The target is a family 25 glycosyltransferase from Rhodobacterales: MTSVGPRMTECLGPIRVINLVSRPDRRREFAAQLARIGLGFDHPQVSIFDAIRPDSLAGFPTLGTRGCFLSQIEVLRQARDDGLSGFVLCEDDLDFSADFEHRAPQVLEALSARDWDIFYGGFDAAAHGLVVEDGLLRLDPAQSVLCSHFMAFRRPAIEALVPYLTAITKREAGDPAGGPMHVDGAYSQFRADHPEMVTLAVSPTLGGQRASRTDIHELRWFDRLPVLRDVTQFGRRLLRALR

The starting design is a 69-residue minibinder: MIEILEVKLFRDEDDRVYAARVAFRDLDDPSKREKIADVWFSNGYGYLPQKDPNPEEIAGIIYERYVKR

Predicted starting complex, target first:
């Protein structure tokens, strides 16, 4: 009946899209993704946030890292100030999965029926979550999650994240409480610090990052050295041989 | 003794490695299970490696966080 995109906004709230003004190519590409699911930038529940472009690092690894971090804070702050019960955050390099229209309706129904605070529609994680329904995992609060290109938040998380992330921007690099870092790492730190918050994730994902710079290197450290089992001696030899 | 099986690198938009997913075995663990862990280079440390991390750096971090403990 209803196209899946509008249905997602009804279930999860409005979609906020982070886009650098200098990247009209990414804006066009994401417009095509929205169209696949029955949405567009002209839809009243979809809006663009012009990504922040800082002129200094302020302890962050790069200007781009800081810009992304600040942009996500501001989108969260605006959602809080608008009184939203929830919303969807998308980066402009998100591609919805090929089977999105087939799978998303059941996922949205499951999300509507459950209490949760953070949802990952697209992610990369080392561990498996507890299966709580077909295709839906509950993630351990201590489990780190890479990528933040397709997320949804409910109001308890929105309210807690704004001051949490803002505090990170004000700490020194290397602060034990968490200094400036990539925002996906900050969400993982938040989740570890707030084990009462419920995180759900969909597997397989409903979206992926178009411009991922992920490389895989297979290293068989053990295979390069014959049958040595003493990690201390083995590691020291390998270190010297490789440097 | 650890055996590194696979390393997947994650890069930011400036092409700098900021995290790695590492598959490994602790050969001194009786189970000898394959384990997977994420290593975050910028998480609270305030820097990224200038070069891709080498196998020794990764193995050292894994040893400190997942074997030594």
């Amino acid at each position: 009946m209803t196209s899946v995109g509008p249905r997602m906004t009804e279930c999860l709230g409005p979609i906020r899209v982070i886009n650098l003004v200098s990247r009209p190519d990414r804006r066009r590409e994401f417009a095509a993704q929205l169209a696949r699911i029955g949405l567009g930038f002209d839809h009243p529940q979809v809006s663009i946030f012009d990504a922040i472009r800082p002129d200094s690092l302020a302890g962050f690894p790069t200007l781009g890292t800081r810009g992304c971090f600040l942009s996500q804070i501001e989108v969260l702050r605006q959602a809080r100030d608008d009184g939203l019960s929830g919303f969807v955050l998308c980066e402009d390099d998100l591609d919805f999965s090929a089977d999105f229209e087939h799978r998303a309706p059941q996922v949205l129904e499951a999300l509507s029926a459950r209490d949760w605070d953070i949802f990952y529609g697209g992610f990369d994680a080392a561990a498996h979550g507890l299966v709580v329904e077909d295709g839906l995992l509950r993630l351990d609060p201590a489990q780190s999650v890479l990528c933040s290109h397709f997320m949804a938040f409910r109001r308890p998380a929105i309210e807690a994240l704004v001051p949490y992330l803002t505090a990170i921007t004000k700490r020194e690099a290397g602060d034990p409480a968490g200094g400036p870092m990539h925002v996906d790492g900050a969400y993982s730190q938040f989740r570890a610090d707030h084990p009462e918050m419920v995180t759900l994730a969909v597997s397989p994902t409903l979206g992926g990052q178009r411009a991922s710079r992920t490389d895989i290197h297979e290293l068989r450290w053990f295979d390069r050295l014959p049958v040595l089992r003493d990690v201390t001696q083995f590691g020291r030899r390998l270190l010297r041989a490789l440097r | 003794m650890i055996e590194i099986l696979e390393v997947k690198l994650f890069r930011d938009e400036d092409d700098r490695v900021y995290a790695a997913r590492v598959a490994f075995r602790d050969l001194d663990d009786p189970s000898k299970r394959e384990k997977i862990a994420d290593v975050w280079f910028s998480n609270g440390y305030g820097y990224l490696p200038q070069k891709d991390p080498n196998p020794e750096e990764i193995a050292g971090i894994i040893y400190e966080r997942y074997v030594k403990r």

At the site, the binder's first strand pairs with the target strand running from R213 to L219. Beside it, binder Y18 and W40 lie against a patch around target L146 and D184, while binder K8 and R21 form salt bridges with target D124. All structures and effects here are computed predictions, with nothing measured in a lab. Each round mutates the best binder so far, called the template.

Problem: Binder E6, on the first strand, rests against target I216, near the like-charged E218. What does E6→L do?

Solution: It is predicted to be neutral, and the template stays. L6 meets target F222 as the binder moves, but binder Y63 leaves target V231, so gains and losses may cancel.

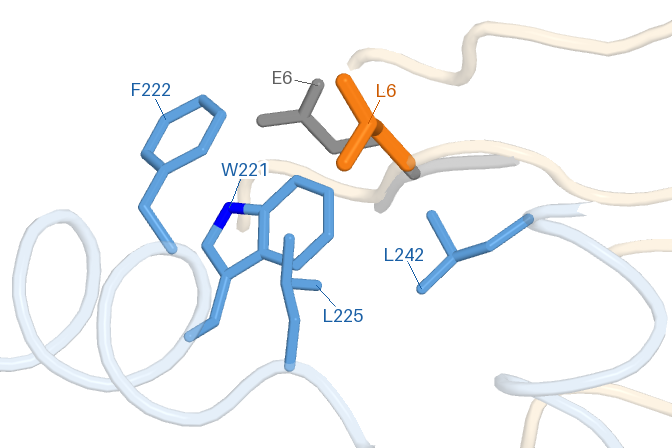
E6→L near target W221, F222, L225 and L242, with the old side chain gray, the new one orange and target residues blue. In every panel, a dashed line is a polar contact in that particular model; some don't hold up in repeat predictions, and the text doesn't count them.

Problem: Loop residue N54 has no lasting contact with the target. Does N54→D matter?

Solution: The mutation is expected to reduce affinity and is dropped. The binder can no longer be placed reliably, for reasons the contacts do not reveal.

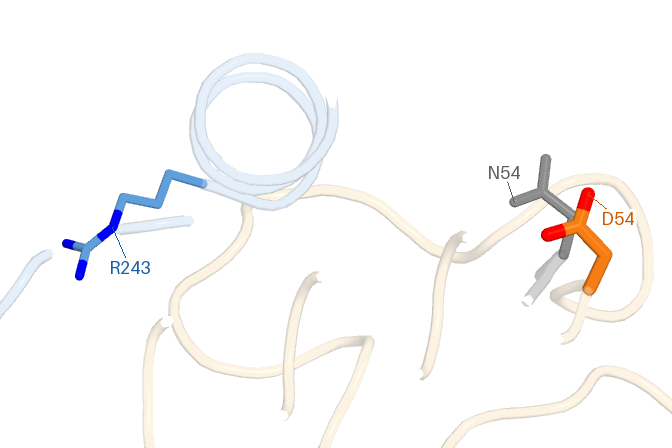
N54→D with target R243.

Problem: On the first strand, R11 leans on target R213 and forms a salt bridge with D215. What about R11→Y?

Solution: This is predicted to strengthen binding and becomes the template. Y11 lies along target R213, T214 and D215, hydrogen bonding to R213 and D215 and pairing backbones with R213. Binder R16 also gains target P61 and T62. Tyrosine probably fits because it keeps a polar link without setting one positive charge beside another.

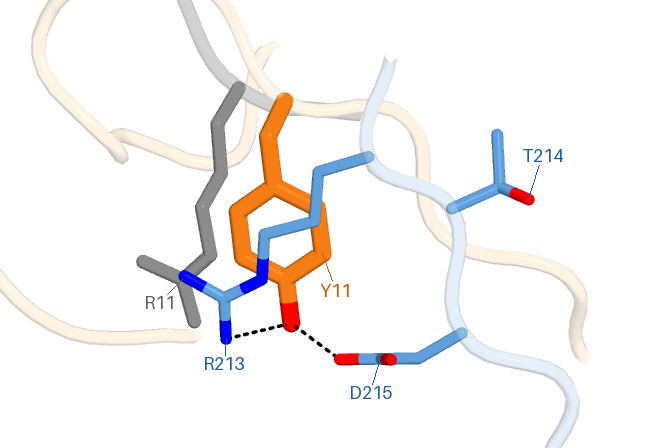
R11→Y with target R213, T214 and D215.

Problem: Loop residue D15 forms a salt bridge with target R213. In the binder's helix, E56 touches target F234 and Y63 now has no regular partner. How does D15→M/E56→L/Y63→P fare?

Solution: The set is predicted to be deleterious and is discarded. No dependable binding position emerges, perhaps because the salt bridge is gone or because proline disrupts the helix.

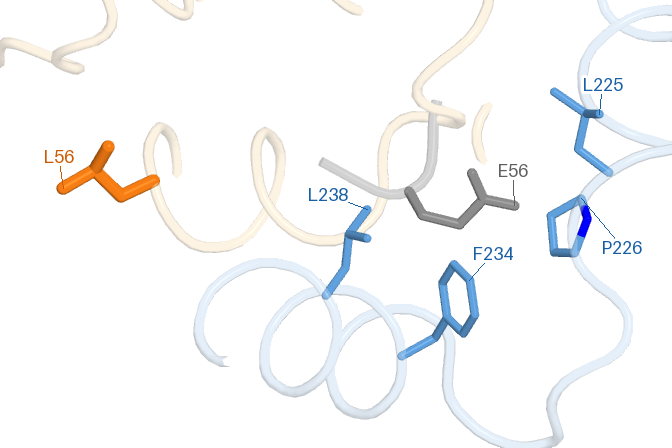
E56→L overlaid on the template's pose, with target L225, P226, F234 and L238.

Problem: E6 still rests on target I216, while G46, on the binder's fourth strand, has no stable contact. What follows from E6→A/G46→S?

Solution: The pair is expected to enhance affinity and is carried forward. A6 only grazes target H217 and E218, and S46 finds no partner. The binder resettles, giving up its L48 and E56 contacts with target P61 and F234. A small residue at position 6 may ease strand pairing, or serine may steady the sheet.

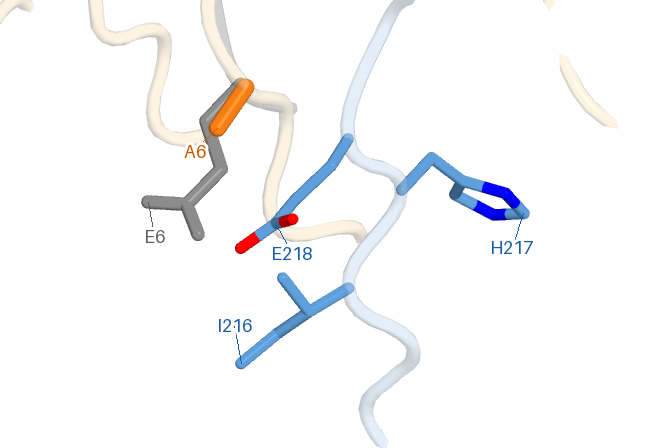
E6→A with target I216, H217 and E218.

Problem: A23 on the second strand, Q50 in a loop and Y66 in the helix all lack regular target partners. Does A23→L/Q50→P/Y66→F change anything?

Solution: It is predicted to be harmless but is not adopted. L23 merely brushes target L238, and the other two remain unengaged.

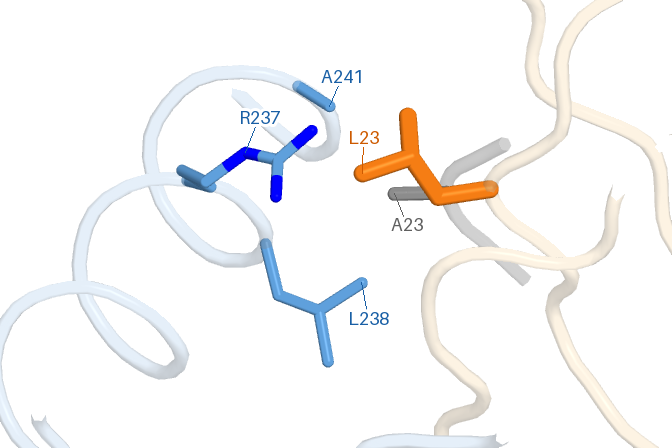
A23→L with target R237, L238 and A241.

Problem: Loop residues M1 and G44 lightly touch target V227 and G174, respectively. What happens with M1→R/G44→T?

Solution: Binding is predicted to weaken sharply, so neither is kept. The binder's placement becomes uncertain. The loop may need glycine's flexibility, though the arginine could also be responsible.

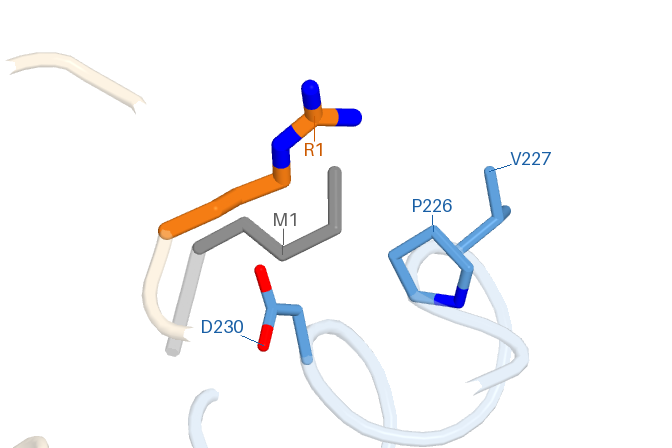
M1→R overlaid on the template's pose, with target P226, V227 and D230.

Problem: A23 still makes no consistent contact. What does A23→L do alone?

Solution: The predicted effect is neutral, leaving the template unchanged. The binder moves, but leucine finds no firm hold.

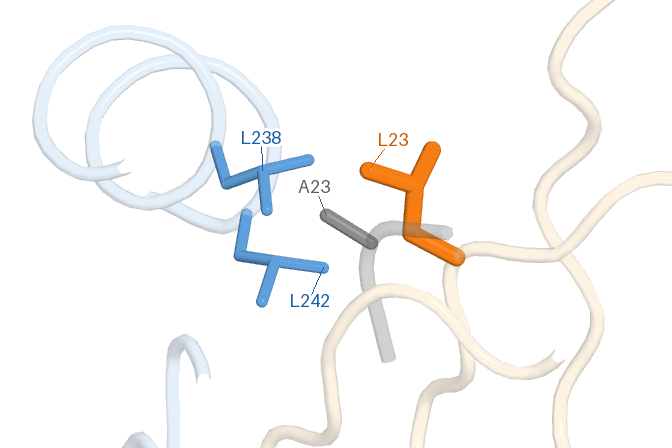
A23→L with target L238 and L242.

Problem: In the loop after the first strand, D12 hydrogen bonds to target H182, and E13 pairs with target R26 near the acidic D93. Binder I61, in the helix, has no target partner. What about D12→L/E13→Q/I61→Q?

Solution: This is predicted to be very harmful and is set aside. No reliable arrangement is found. Losing two polar anchors is a plausible cause, although glutamine at 61 might also loosen the binder's fold.

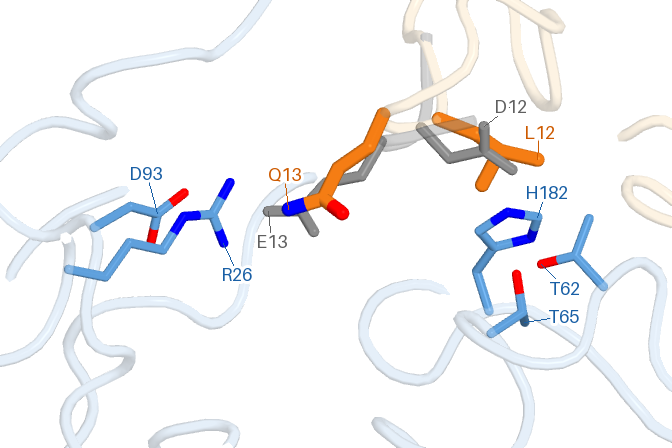
D12→L and E13→Q overlaid on the template's pose, with target R26, T62, T65, D93 and H182.

Problem: I2 on the first strand and E57 and E64 in the helix have no persistent target contacts. How does I2→L/E57→A/E64→I turn out?

Solution: It is expected to reduce affinity, and the template stands. The new residues stay unengaged, yet the binder shifts. Its D38 and W40 gain contacts, while D12 and D14 lose hydrogen bonds to target H182 and T62, suggesting an indirect cost at that loop.

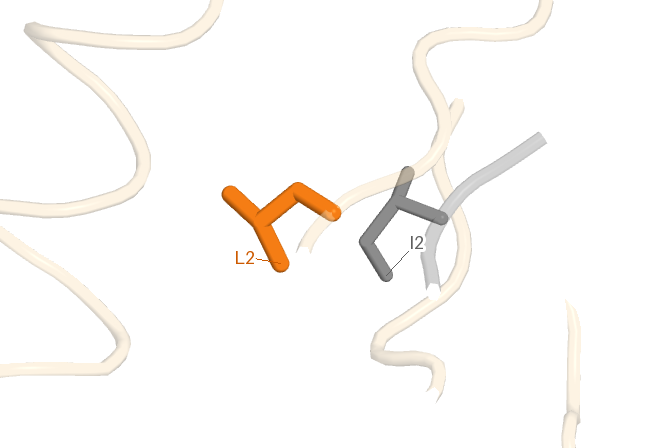
I2→L, with no target residue close enough to draw.

Problem: Loop residues R33 and P49 and helix residue Y66 have no regular hold on the target. What does R33→P/P49→I/Y66→F bring?

Solution: The combination is predicted to be beneficial and joins the template. I49 settles against target S188 and Q189. In the adjusted pose, binder W40, S42 and N43 gain hydrogen bonds to target D184, P180 and G59, respectively, while D14 loses target T62 and W40 its bond to target S144. As the only new residue in contact, I49 is the likeliest contributor, but it is not tested alone.

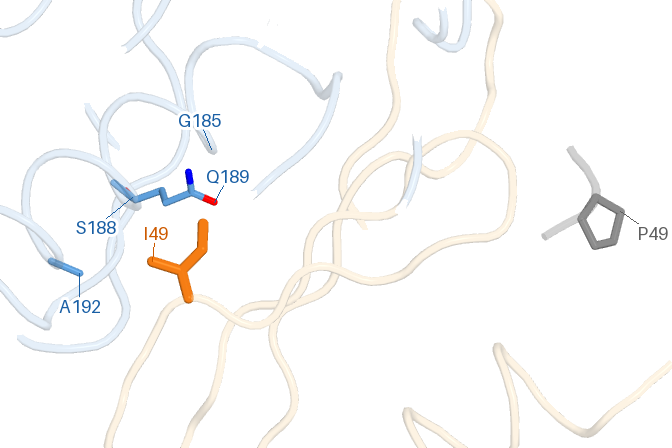
P49→I with target G185, S188, Q189 and A192.

Problem: A23 now grazes target L238, and Q50 hydrogen bonds to target S144. How does A23→L/Q50→P do here?

Solution: The pair is predicted to weaken binding and is dropped. L23 presses against target L238, but P50 makes no contact, and binder S42 and N43 lose their bonds to the target backbone. Proline may have been tolerated earlier because Q50 then had no bond to lose.

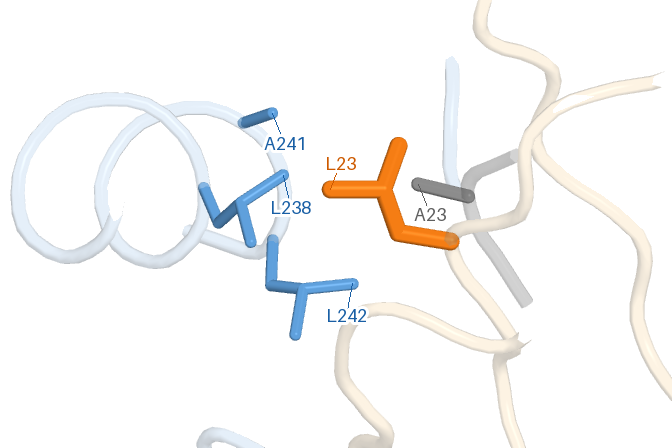
A23→L with target L238, A241 and L242.

Problem: D26 and K35, on the second and third strands, do not consistently reach the target. What is the effect of D26→N/K35→R?

Solution: It is predicted to be harmful, so the template stays. Neither new residue engages, but the binder moves, and S42 and N43 lose their hydrogen bonds to the backbone of target P180, G59 and F60.

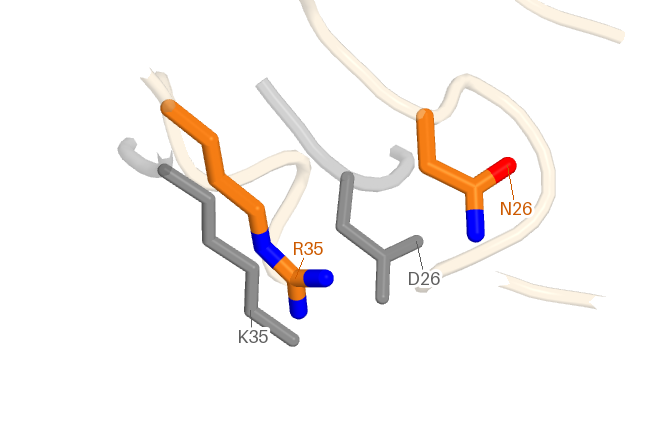
D26→N and K35→R, with no target residue close enough to draw.

Problem: What about K35→R alone, at the same non-contacting position?

Solution: This is predicted to be neutral and is not kept. R35 has no partner, and binder L5 slips off target L238. The previous loss therefore probably comes from D26→N or the combination.

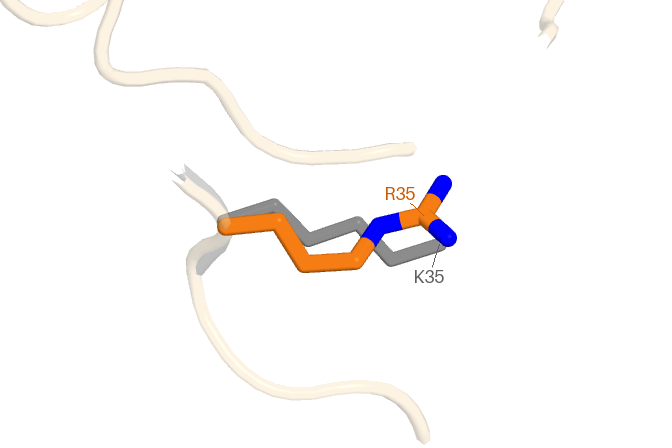
K35→R, with no target residue in view.

Problem: N54 still lacks a target partner. What does N54→D do on the current template?

Solution: Again it is predicted to be deleterious and is rejected. D54 makes no contact, but the binder repositions and loses the same S42 and N43 bonds. Added negative charge may disturb the binder's own loop.

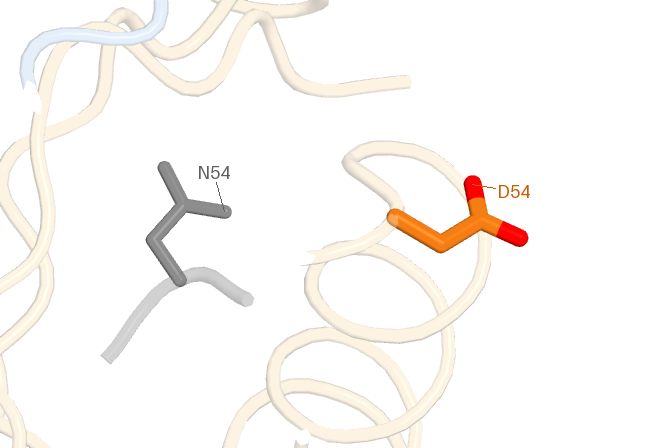
N54→D, with no target residue in view.

Problem: K8 forms a salt bridge with target D124 and touches I216. Binder Y11 now only skims target R213 to D215, and Y45, on the fourth strand, rests on target A173 and G174. What comes of K8→I/Y11→K/Y45→E?

Solution: The trio is expected to reduce affinity greatly and is discarded. I8 and K11 make no lasting contact, E45 keeps only target G174, and binder R21 also lets go of target D124. Losing both salt bridges to that aspartate probably matters, as may removing the tyrosines.

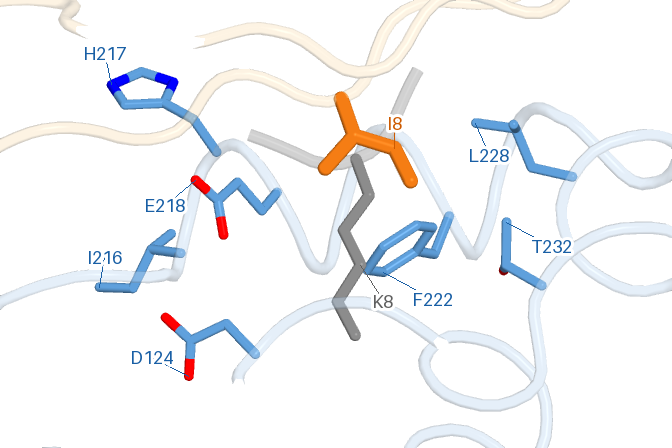
K8→I with target D124, I216, H217 and E218 among the residues shown.

Problem: Loop residue K51 forms a salt bridge with target D193, while strand residue I4 and helix residue F66 currently have no firm contact. How does I4→L/K51→Q/F66→K fare?

Solution: Weaker binding is predicted, and the template holds. Q51 just brushes target A142, and L4 and K66 find no partners. Binder L5 leaves target L238, and W40 switches its hydrogen bond from target D184 to S144. The lost salt bridge is one possible cause.

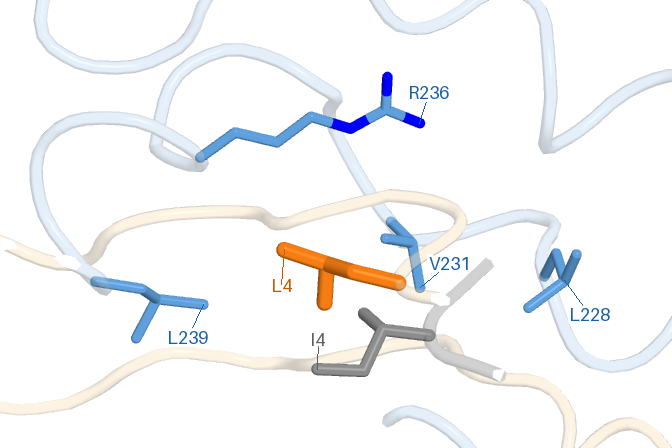
I4→L with target L228, V231, R236 and L239.

Problem: A23 lightly touches target L238, while V39 on the third strand and P55 in the helix have no regular contact. What does A23→L/V39→I/P55→E do?

Solution: It is predicted to be helpful and becomes the template. L23 nestles against target L238, while I39 and E55 remain unengaged. Since A23→L brought no gain in its earlier settings, its companions may contribute, perhaps through the binder's fold.

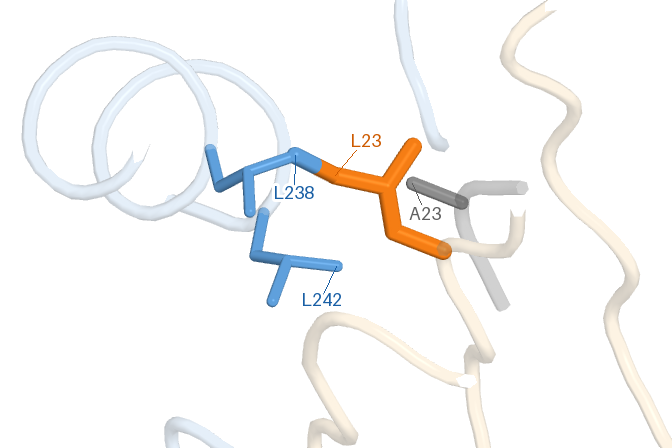
A23→L with target L238 and L242.

That design is the best overall and is predicted to bind far better than the start. It carries E6→A/R11→Y/A23→L/R33→P/V39→I/G46→S/P49→I/P55→E/Y66→F.

Its sequence is: MIEILAVKLFYDEDDRVYAARVLFRDLDDPSKPEKIADIWFSNGYSYLIQKDPNEEEIAGIIYERFVKR

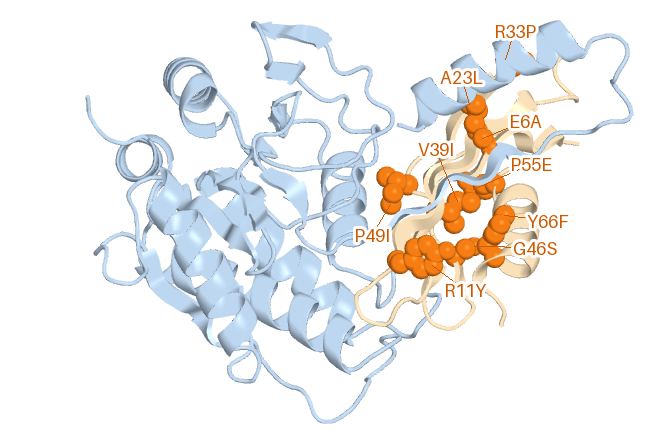
The final complex, with the target pale blue, the binder pale orange and side chains that differ from the start as orange spheres.

For this target, the predictions favor an edge strand whose backbone pairs with target R213 to L219 through binder positions 5, 7, 9 and 11. Tyrosine at 11 is the one gain traced to a single mutation. Aromatic Y18 and W40, never varied, cover target L146 and hydrogen bond to D184. A small residue at 6 and hydrophobic ones at 23 and 49 appear in favorable combinations, with L23 against target L238 and I49 against target S188 and Q189.

Around that core, the favored design matches charges: binder K8 and R21 face target D124, binder E13 faces target R26, and binder D15 faces target R213. Small polar S42 and N43 bond to the target backbone. The predictions disfavor mutation sets that strip out these charge pairs, aspartate at 54, and proline at 50 once glutamine there has a partner. Positions without target contacts also call for care, since changing them can shift the binder and cost hydrogen bonds elsewhere.